Side-chain chemistry of an antibody against a RovC-like domain

How does an antibody hold a helical surface where charged and greasy side chains lie side by side? It must cover the nonpolar groups without leaving the charges stripped of water and unpaired. This is the problem posed by our target, a bacterial T6SS transcription factor RovC-like DNA binding domain-containing protein. All structures and binding changes here are computed predictions, not laboratory measurements.

Target sequence: MRVTISSLQDVPPQGAVVTEYDRRHMTQYMRLLDAAGEGASWQEAAQIILGLDAQKEPERVRLVHDAHLERARWLSSEGYRQLAAGRTG

Starting antibody Fv: VH: EVQLVQSGAEVKKPGASVKVSCKASGYTITDYLMHWVRQAPGQGLEWIGYIFTGLGTTTYRRKFQGRVTMTADTSTSTVYMELSSLRSEDTAVYYCARGEDTTLSLDYWGQGTLVTVSS VL: DVQVTQSPSSLSASVGDRVTITCRSSQSNTGLNGNPYISWYLHKPGKAPQLLIYENSNRASGVPDRFSGSGSGTDFTLTISSLQPEDFATYYCQQPRLKSSTFGQGTKVEIK

The two are predicted to dock like this:
């Protein structure tokens, strides 16, 4: 079952604060970073990790993928500090 | 209910090819990965690769690159794995397994297909 | 490529014992929030493997409470809190990845 597709926004909330949206999509962010590090195409990552059909809406799907990957990179380099001491879930 | 039903056991000679089928039911196969995993006698599970049936995209473990081909027939909900240039060390039980797309874990497995390669 | 090593290779235990199996990955697989992505499987002879645990600590549907997963960084464990006769099997950990996935070599649990 693809449980996260209906809750996915085209662009994550932006800014310097980790949001509740970010917390709910942390697994997807982690998977996007891992897939990028393994050389996956944006089509593979978007379809498999985000549940988006790259053949039907290729331009939108790429934007969604890139926005979430960019947010994931910020979380990896900056935002994670907001998570470490307060890991209450 | 999700089910994966595989083709029957095969006996092959070295140098031949084998094509194993995996018929899926109970879900939309174009939404998921289908992985193939094998277990040689006395050995553990060895990941071979996957096909994403929605795009036809395949990824193979480097060890199998050039010898394995995975295909799908969406009209029959069937995935195939073909392994060529068989050697005795390819004797194994071959499993298909559905890849859950968010966790990437293998949540449903076929019953396995024994492939025996002997002279 | 990521390597995943299990220990022990085999063990013998009695019904009711607590059993611990370890899995070590050559690379950290802790997620952004510290949530690792390790899966555990049970495999009995003549049967298909069965997913027990996904994302380190989540039990798959229908899996009894006596099975639990834990760990972080590169070191992870599967614990069976009170071994039952039906738990005779080989157990595998897996680091699931999109482009490459690696199973541990397996741990055979034998019931005395």
């Amino acid at each position: 079952m693809r449980v996260t597709i209906s809750s996915l926004q085209d662009v994550p909330p932006q800014g310097a604060v980790v949001t509740e949206y970010d917390r709910r999509h942390m697994t997807q962010y982690m998977r996007l970073l891992d897939a990028a590090g393994e050389g996956a195409s944006w089509q593979e990552a978007a379809q498999i990790i985000l549940g988006l059909d790259a053949q039907k809406e290729p331009e939108r799907v790429r934007l969604v993928h890139d926005a979430h990957l960019e947010r994931a990179r910020w979380l990896s380099s900056e935002g994670y500090r907001q998570l470490a001491a307060g890991r209450t879930g | 209910e999700v089910q994966l039903v595989q083709s029957g056991a095969e006996v092959k000679k070295p140098g031949a090819s084998v094509k194993v089928s995996c018929k899926a039911s109970g879900y939309t196969i174009t939404d998921y990965l289908m992985h193939w995993v094998r277990q040689a006698p006395g050995q553990g599970l060895e990941w071979i690769g996957y096909i994403f049936t929605g795009l036809g995209t395949t990824t193979y473990r480097r060890k199998f690159q050039g010898r394995v081909t995975m295909t799908a027939d969406t009209s029959t909900s069937t995935v195939y794995m073909e392994l060529s240039s068989l050697r005795s060390e390819d004797t194994a039980v071959y499993y298909c397994a559905r890849g859950e797309d968010t966790t990437l874990s293998l949540d449903y497995w076929g019953q396995g297909t024994l492939v025996t390669v002997s002279s | 490529d990521v390597q995943v090593t299990q220990s022990p290779s085999s063990l013998s235990a009695s019904v009711g014992d607590r059993v611990t199996i370890t899995c070590r990955s050559s690379q950290s697989n802790t997620g952004l929030n510290g949530n690792p992505y390790i899966s555990w499987y049970l495999h009995k002879p003549g049967k298909a493997p069965q997913l027990l645990i996904y994302e380190n600590s989540n039990r798959a549907s229908g899996v009894p409470d006596r099975f639990s997963g834990s760990g972080s960084g590169t070191d992870f464990t599967l614990t069976i809190s009170s071994l039952q006769p039906e738990d005779f099997a080989t157990y595998y950990c897996q680091q699931p990845r999109l482009k490459s996935s690696t199973f541990g070599q397996g741990t055979k649990v034998e019931i005395k």

Numbering is sequential along each chain and follows no antibody scheme. Binder residues are marked heavy or light, and unmarked residues belong to the target. Each variant is made from the current lead, initially the starting design.

The binder is altered by light K99R, in CDR-L3. Its predicted grip stays about as it was. Like lysine, arginine forms a salt bridge with E44, rests against E38 and A40, and hydrogen-bonds to E38 through its backbone. Either long cation seems to serve, and lysine stays.

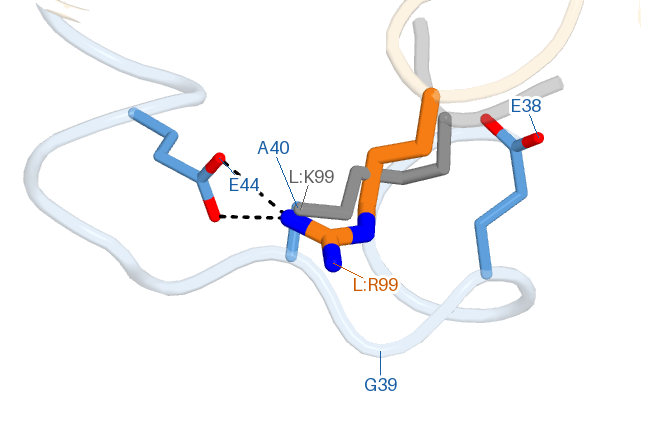
Light K99R near target E38, A40 and E44, with the old side chain gray, the new one orange and target residues blue. The close-ups each come from a single predicted structure, whose polar contacts are dashed; a bond that most other predictions lack is treated as absent in the text.

For the heavy D31Q variant, in CDR-H1, predicted affinity falls. Aspartate lies against R2, whereas the glutamine variant cannot be placed reliably. Losing a negative charge near that arginine may be the cost.

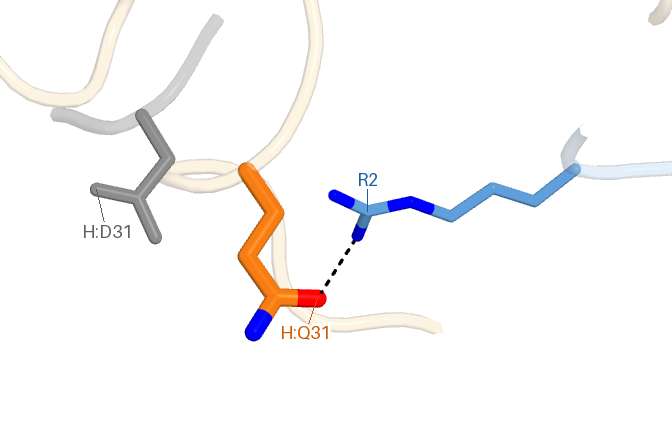
Heavy D31Q near target R2.

The modelled grip of the light Y37F variant, in CDR-L1, tightens. Tyrosine lies against M30 and R31, while phenylalanine, lacking the hydroxyl, meets T27. Light Q27 gains a hydrogen bond to D34, light N33 gains one to S76, and light P36 reaches M30, although light R97 loses its packing against D34. The benefit may come from the loop resettling. This variant becomes the current lead.

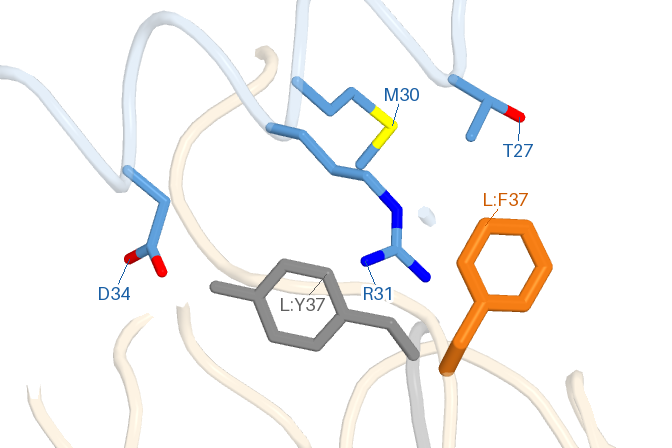
Light Y37F near target T27, M30, R31 and D34.

When light P36Y is introduced next door, predicted binding holds steady. Proline touches M30, but tyrosine finds no lasting partner, and the bond from light N33 to S76 disappears. Those contacts appear dispensable, though the lead keeps proline.

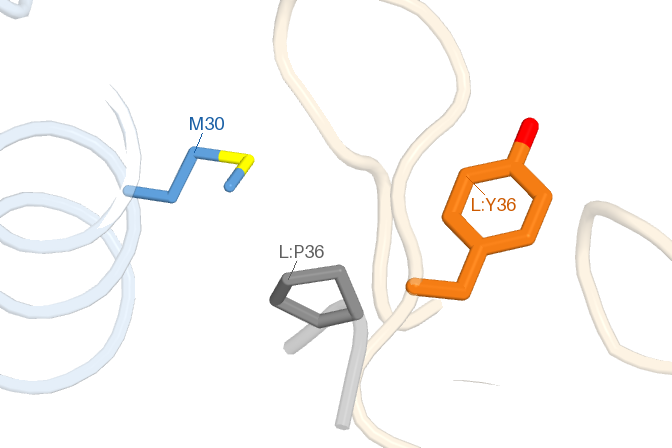
Light P36Y near target M30.

Here light K99N sharply lowers predicted binding. Lysine pairs with E44 and lies along E38 and A40, while asparagine yields no dependable pose. Since arginine is tolerated, the position probably needs reach, positive charge or both.

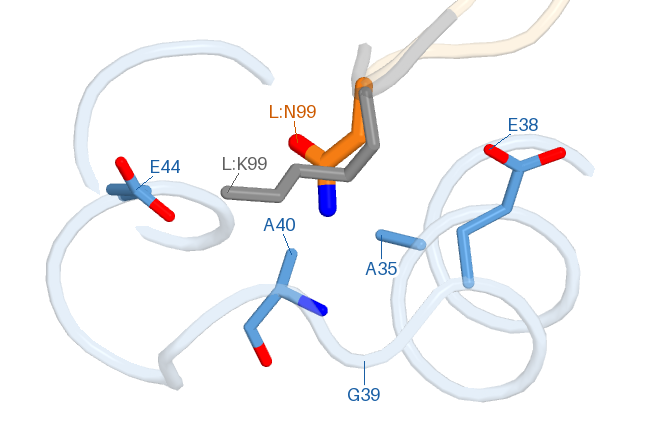
Light K99N near target E38, A40 and E44.

The binder is altered by light L98N, in CDR-L3. Its predicted grip loosens greatly. Leucine nestles against A35, E44 and I48, with its backbone bonded to E38. The variant's placement is uncertain, but a polar amide is probably a poor partner for the alanine and isoleucine there.

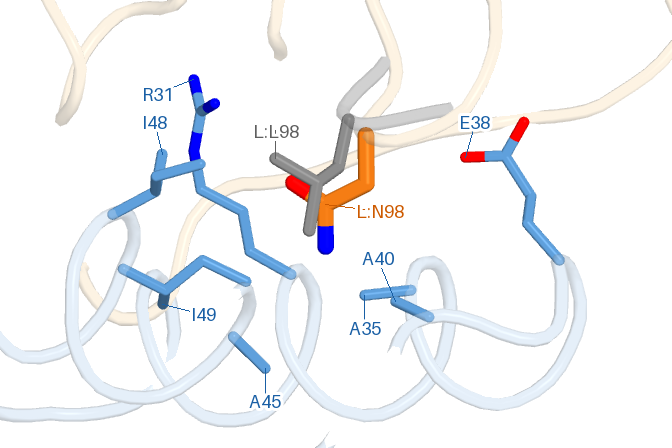
Light L98N, laid onto the earlier design's pose, near target A35, E38, A45 and I48.

For the light F37M variant, expected affinity falls steeply. The ring touches T27 in the lead, and no trustworthy pose emerges with methionine. Both are nonpolar, so the ring's flat, rigid shape may be what counts.

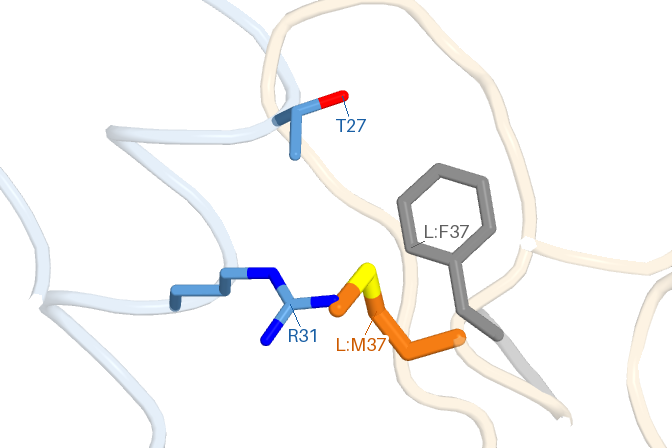
Light F37M, laid onto the earlier design's pose, near target T27 and R31.

The computed grip of the heavy T102G variant, in CDR-H3, tightens. Threonine only grazes V3, R31 and I48. Glycine uses its backbone to hydrogen-bond with R31 and with the backbone of I48, and light F37 gains contact with R31. Removing a branched side chain plausibly lets the main chain approach or turn more freely. This variant becomes the current lead.

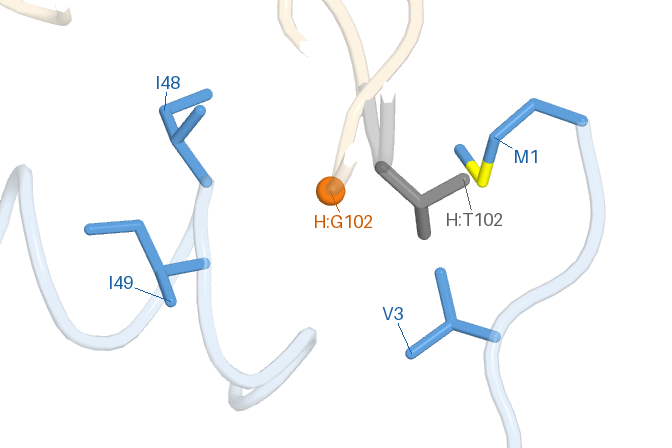
Heavy T102G near target M1, V3, I48 and I49.

When light S100N is introduced into CDR-L3, predicted binding is essentially unchanged. The backbone hydrogen bond to E38 survives, but the side-chain one goes, as do the heavy G102 bond to I48 and the light L98 contact with A45. The hydroxyl thus seems optional. Serine remains in the lead.

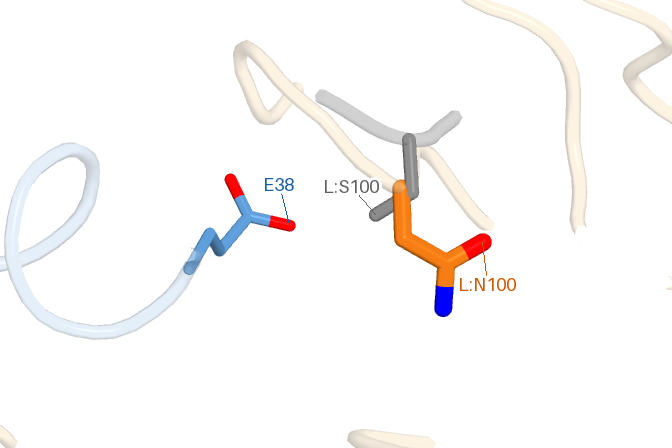
Light S100N near target E38.

Here heavy G54Q, in CDR-H2, keeps predicted binding steady. Glycine just brushes Q55, whereas glutamine rests on it and hydrogen-bonds to Q47 and D53. Heavy F52 gains contact with E44 as heavy L55 leaves Q47. The new bonds may merely replace bonds to water, and the substitution is not kept.

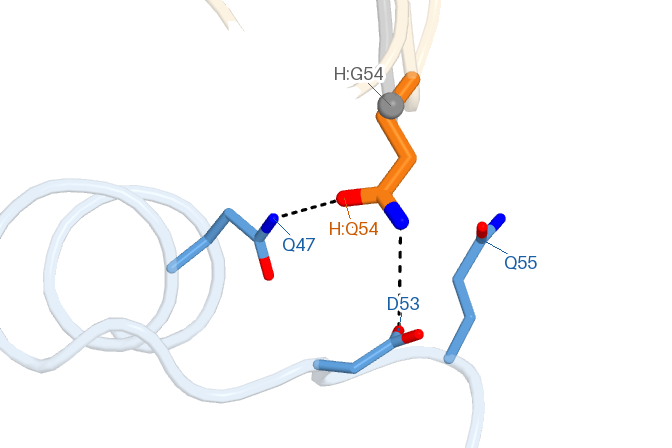
Heavy G54Q near target Q47, D53 and Q55.

The binder is altered by light E55Y, in CDR-L2. Its modelled grip becomes much looser. Glutamate forms a salt bridge with R31, while tyrosine lies against M30 and the binder shifts. Heavy G102 loses its backbone bond to I48, and heavy T103 its bond to R31. New packing elsewhere apparently cannot make up for the lost charge pair and hydrogen bonds.

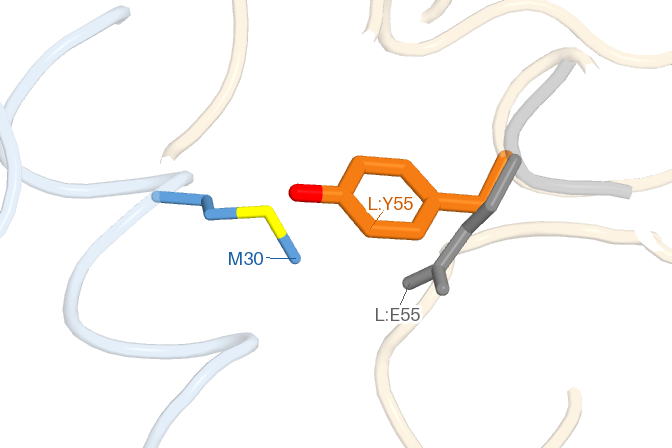
Light E55Y near target M30, with the old binder laid onto the new pose.

For the heavy G54R variant, predicted affinity stays level. Where glycine skims Q55, arginine makes no stable contact, and the heavy G102 bond to I48 is lost. As with glutamine, there seems to be room here but little to gain, so glycine stays.

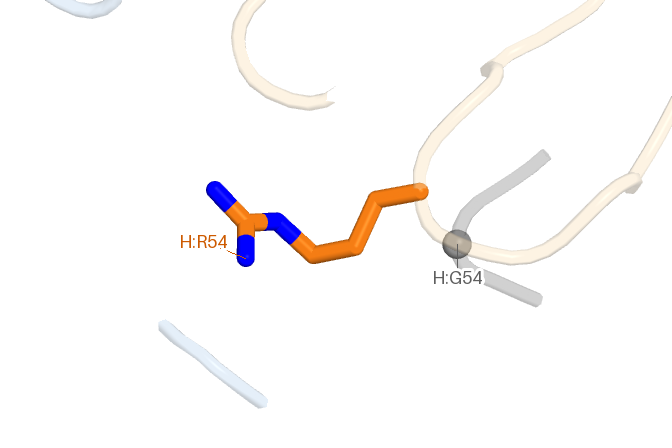
Heavy G54R, with no target residue close enough to be drawn.

The predicted grip of the heavy D101L variant, in CDR-H3, tightens. Both side chains lie against I48, but leucine can cover it without the cost of pulling water off a carboxylate, a likely reason for the gain. Heavy Y50 also reaches I48, heavy L104 meets R31, and the light P96 backbone bonds to R31. This variant becomes the current lead.

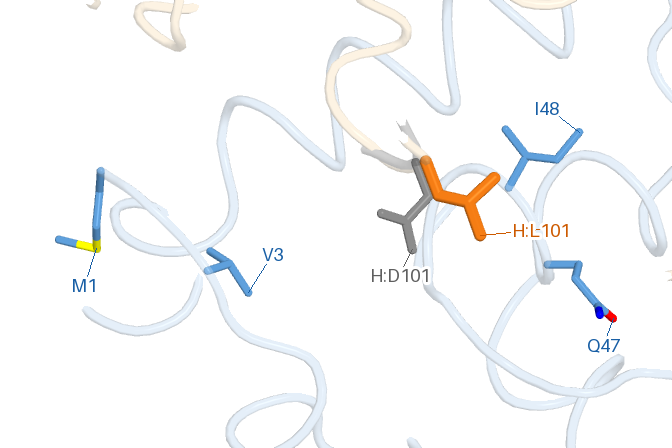
Heavy D101L near target M1, V3, Q47 and I48.

When heavy L33F is introduced into CDR-H1, computed binding declines sharply. Either residue touches I48. Heavy L104 gains contact with I48 too, while light P96 loses its bond to R31. Crowding is possible, but the contacts do not explain so large a drop.

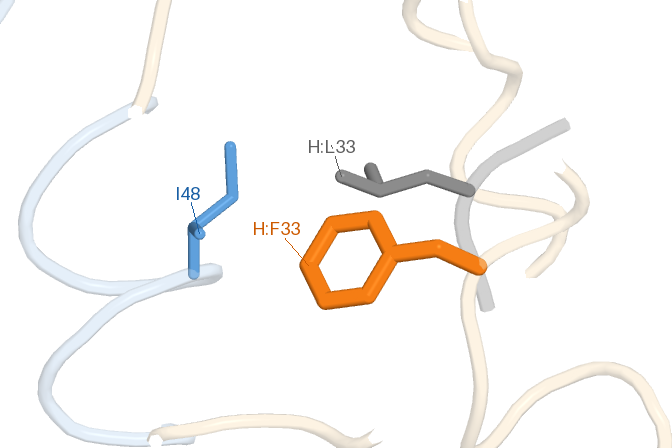
Heavy L33F near target I48.

Here light L98Y greatly lowers predicted binding. Leucine fits among A35, E44, A45 and I48. Tyrosine spreads to D34, A40 and I49, and its backbone bond moves from E38 to R31. The binder shifts, breaking the bonds from heavy G102 to I48 and light P96 to R31. The ring is probably too bulky for the original fit.

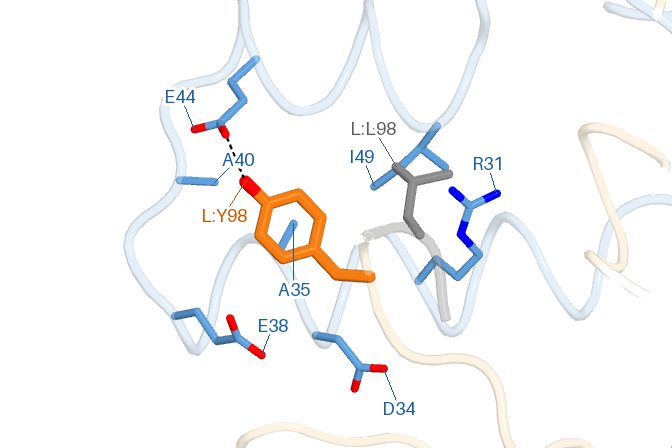
Light L98Y near target R31, D34, A35 and E38, with the old binder laid onto the new pose.

The binder is altered by light F37R. Its expected grip is much weakened. In the current lead the ring covers M30, R31 and D34, while arginine gives no reliable arrangement. A cation may be unwelcome beside R31, but the similar result with methionine points to loss of the ring.

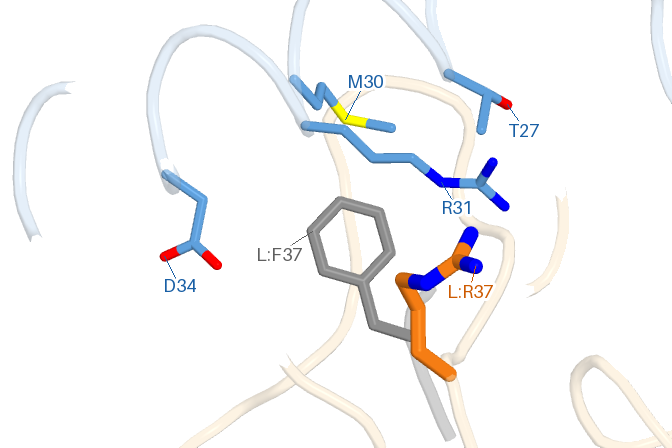
Light F37R near target T27, M30, R31 and D34.

For the light R97I variant, in CDR-L3, predicted affinity stays about level. Salt bridges to D34 and E38 give way to simple packing against D34. Among other rearrangements, heavy Y50 leaves I48 and hydrogen-bonds to E44. Either the bridges contribute little or the new contacts offset their loss. Arginine is retained.

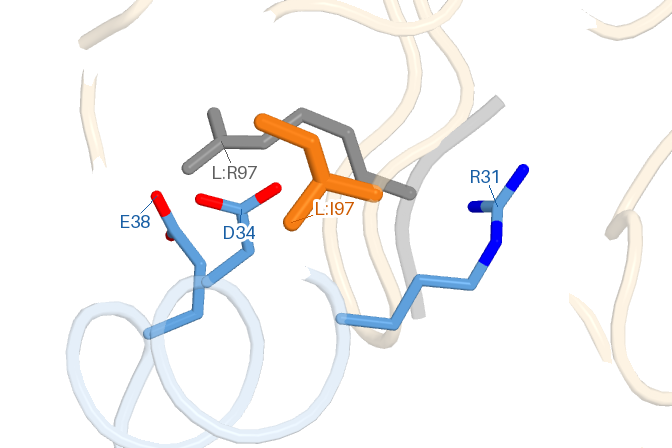
Light R97I near target R31, D34 and E38.

The modelled grip of the light L98W variant loosens greatly. Tryptophan keeps leucine's packing partners and adds D34, E38, A40 and I49, but its backbone bond moves from E38 to D34. As with tyrosine, heavy G102 loses its bond to I48 and light P96 its bond to R31. Extra bulk seems to buy contact at the expense of fit.

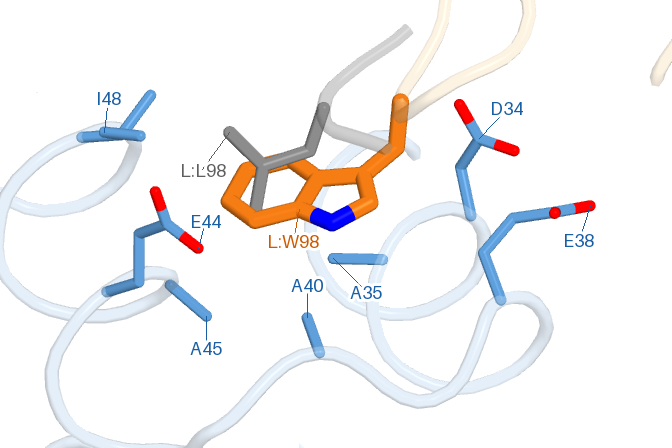
Light L98W near target D34, A35, E38, E44 and I48.

The best design overall carries light Y37F, heavy T102G and heavy D101L. It is predicted to bind far better than the start, with moderate confidence in the modelled interface.

Final sequence: VH: EVQLVQSGAEVKKPGASVKVSCKASGYTITDYLMHWVRQAPGQGLEWIGYIFTGLGTTTYRRKFQGRVTMTADTSTSTVYMELSSLRSEDTAVYYCARGELGTLSLDYWGQGTLVTVSS VL: DVQVTQSPSSLSASVGDRVTITCRSSQSNTGLNGNPFISWYLHKPGKAPQLLIYENSNRASGVPDRFSGSGSGTDFTLTISSLQPEDFATYYCQQPRLKSSTFGQGTKVEIK

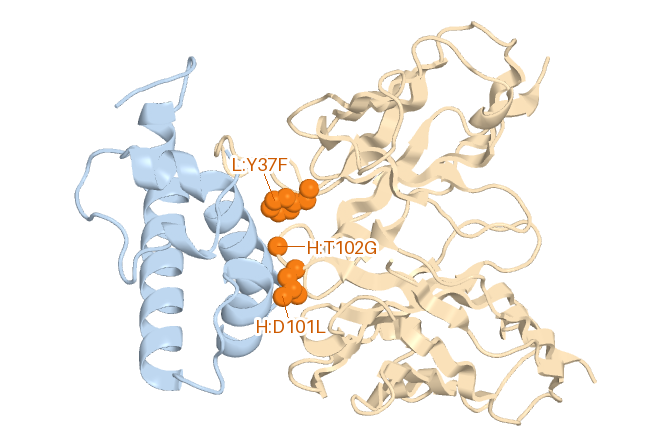
The final complex, with the target pale blue, the binder pale orange and side chains that differ from the start as orange spheres.

What does this target want from a binder? Around I48, the predictions favor well-sized nonpolar cover: leucines at heavy 33, heavy 101 and light 98, alongside heavy Y50 and heavy F52. Around R31, they favor glutamate at light 55, phenylalanine at light 37, and glycine at heavy 102, where the backbone does the bonding. At the acidic patch, they favor a long cation at light 99 to pair with E44, while the CDR-L3 backbone holds E38.

Heavy 54 and light 36, 97 and 100 tolerate the substitutions tried, without predicted benefit. The predictions argue against enlarging heavy 33 or light 98 to an aromatic, placing a short amide at light 98 or 99, removing the ring at light 37, or giving up the acids at light 55 and heavy 31. On this surface, matching size and chemistry appears to matter more than adding contacts.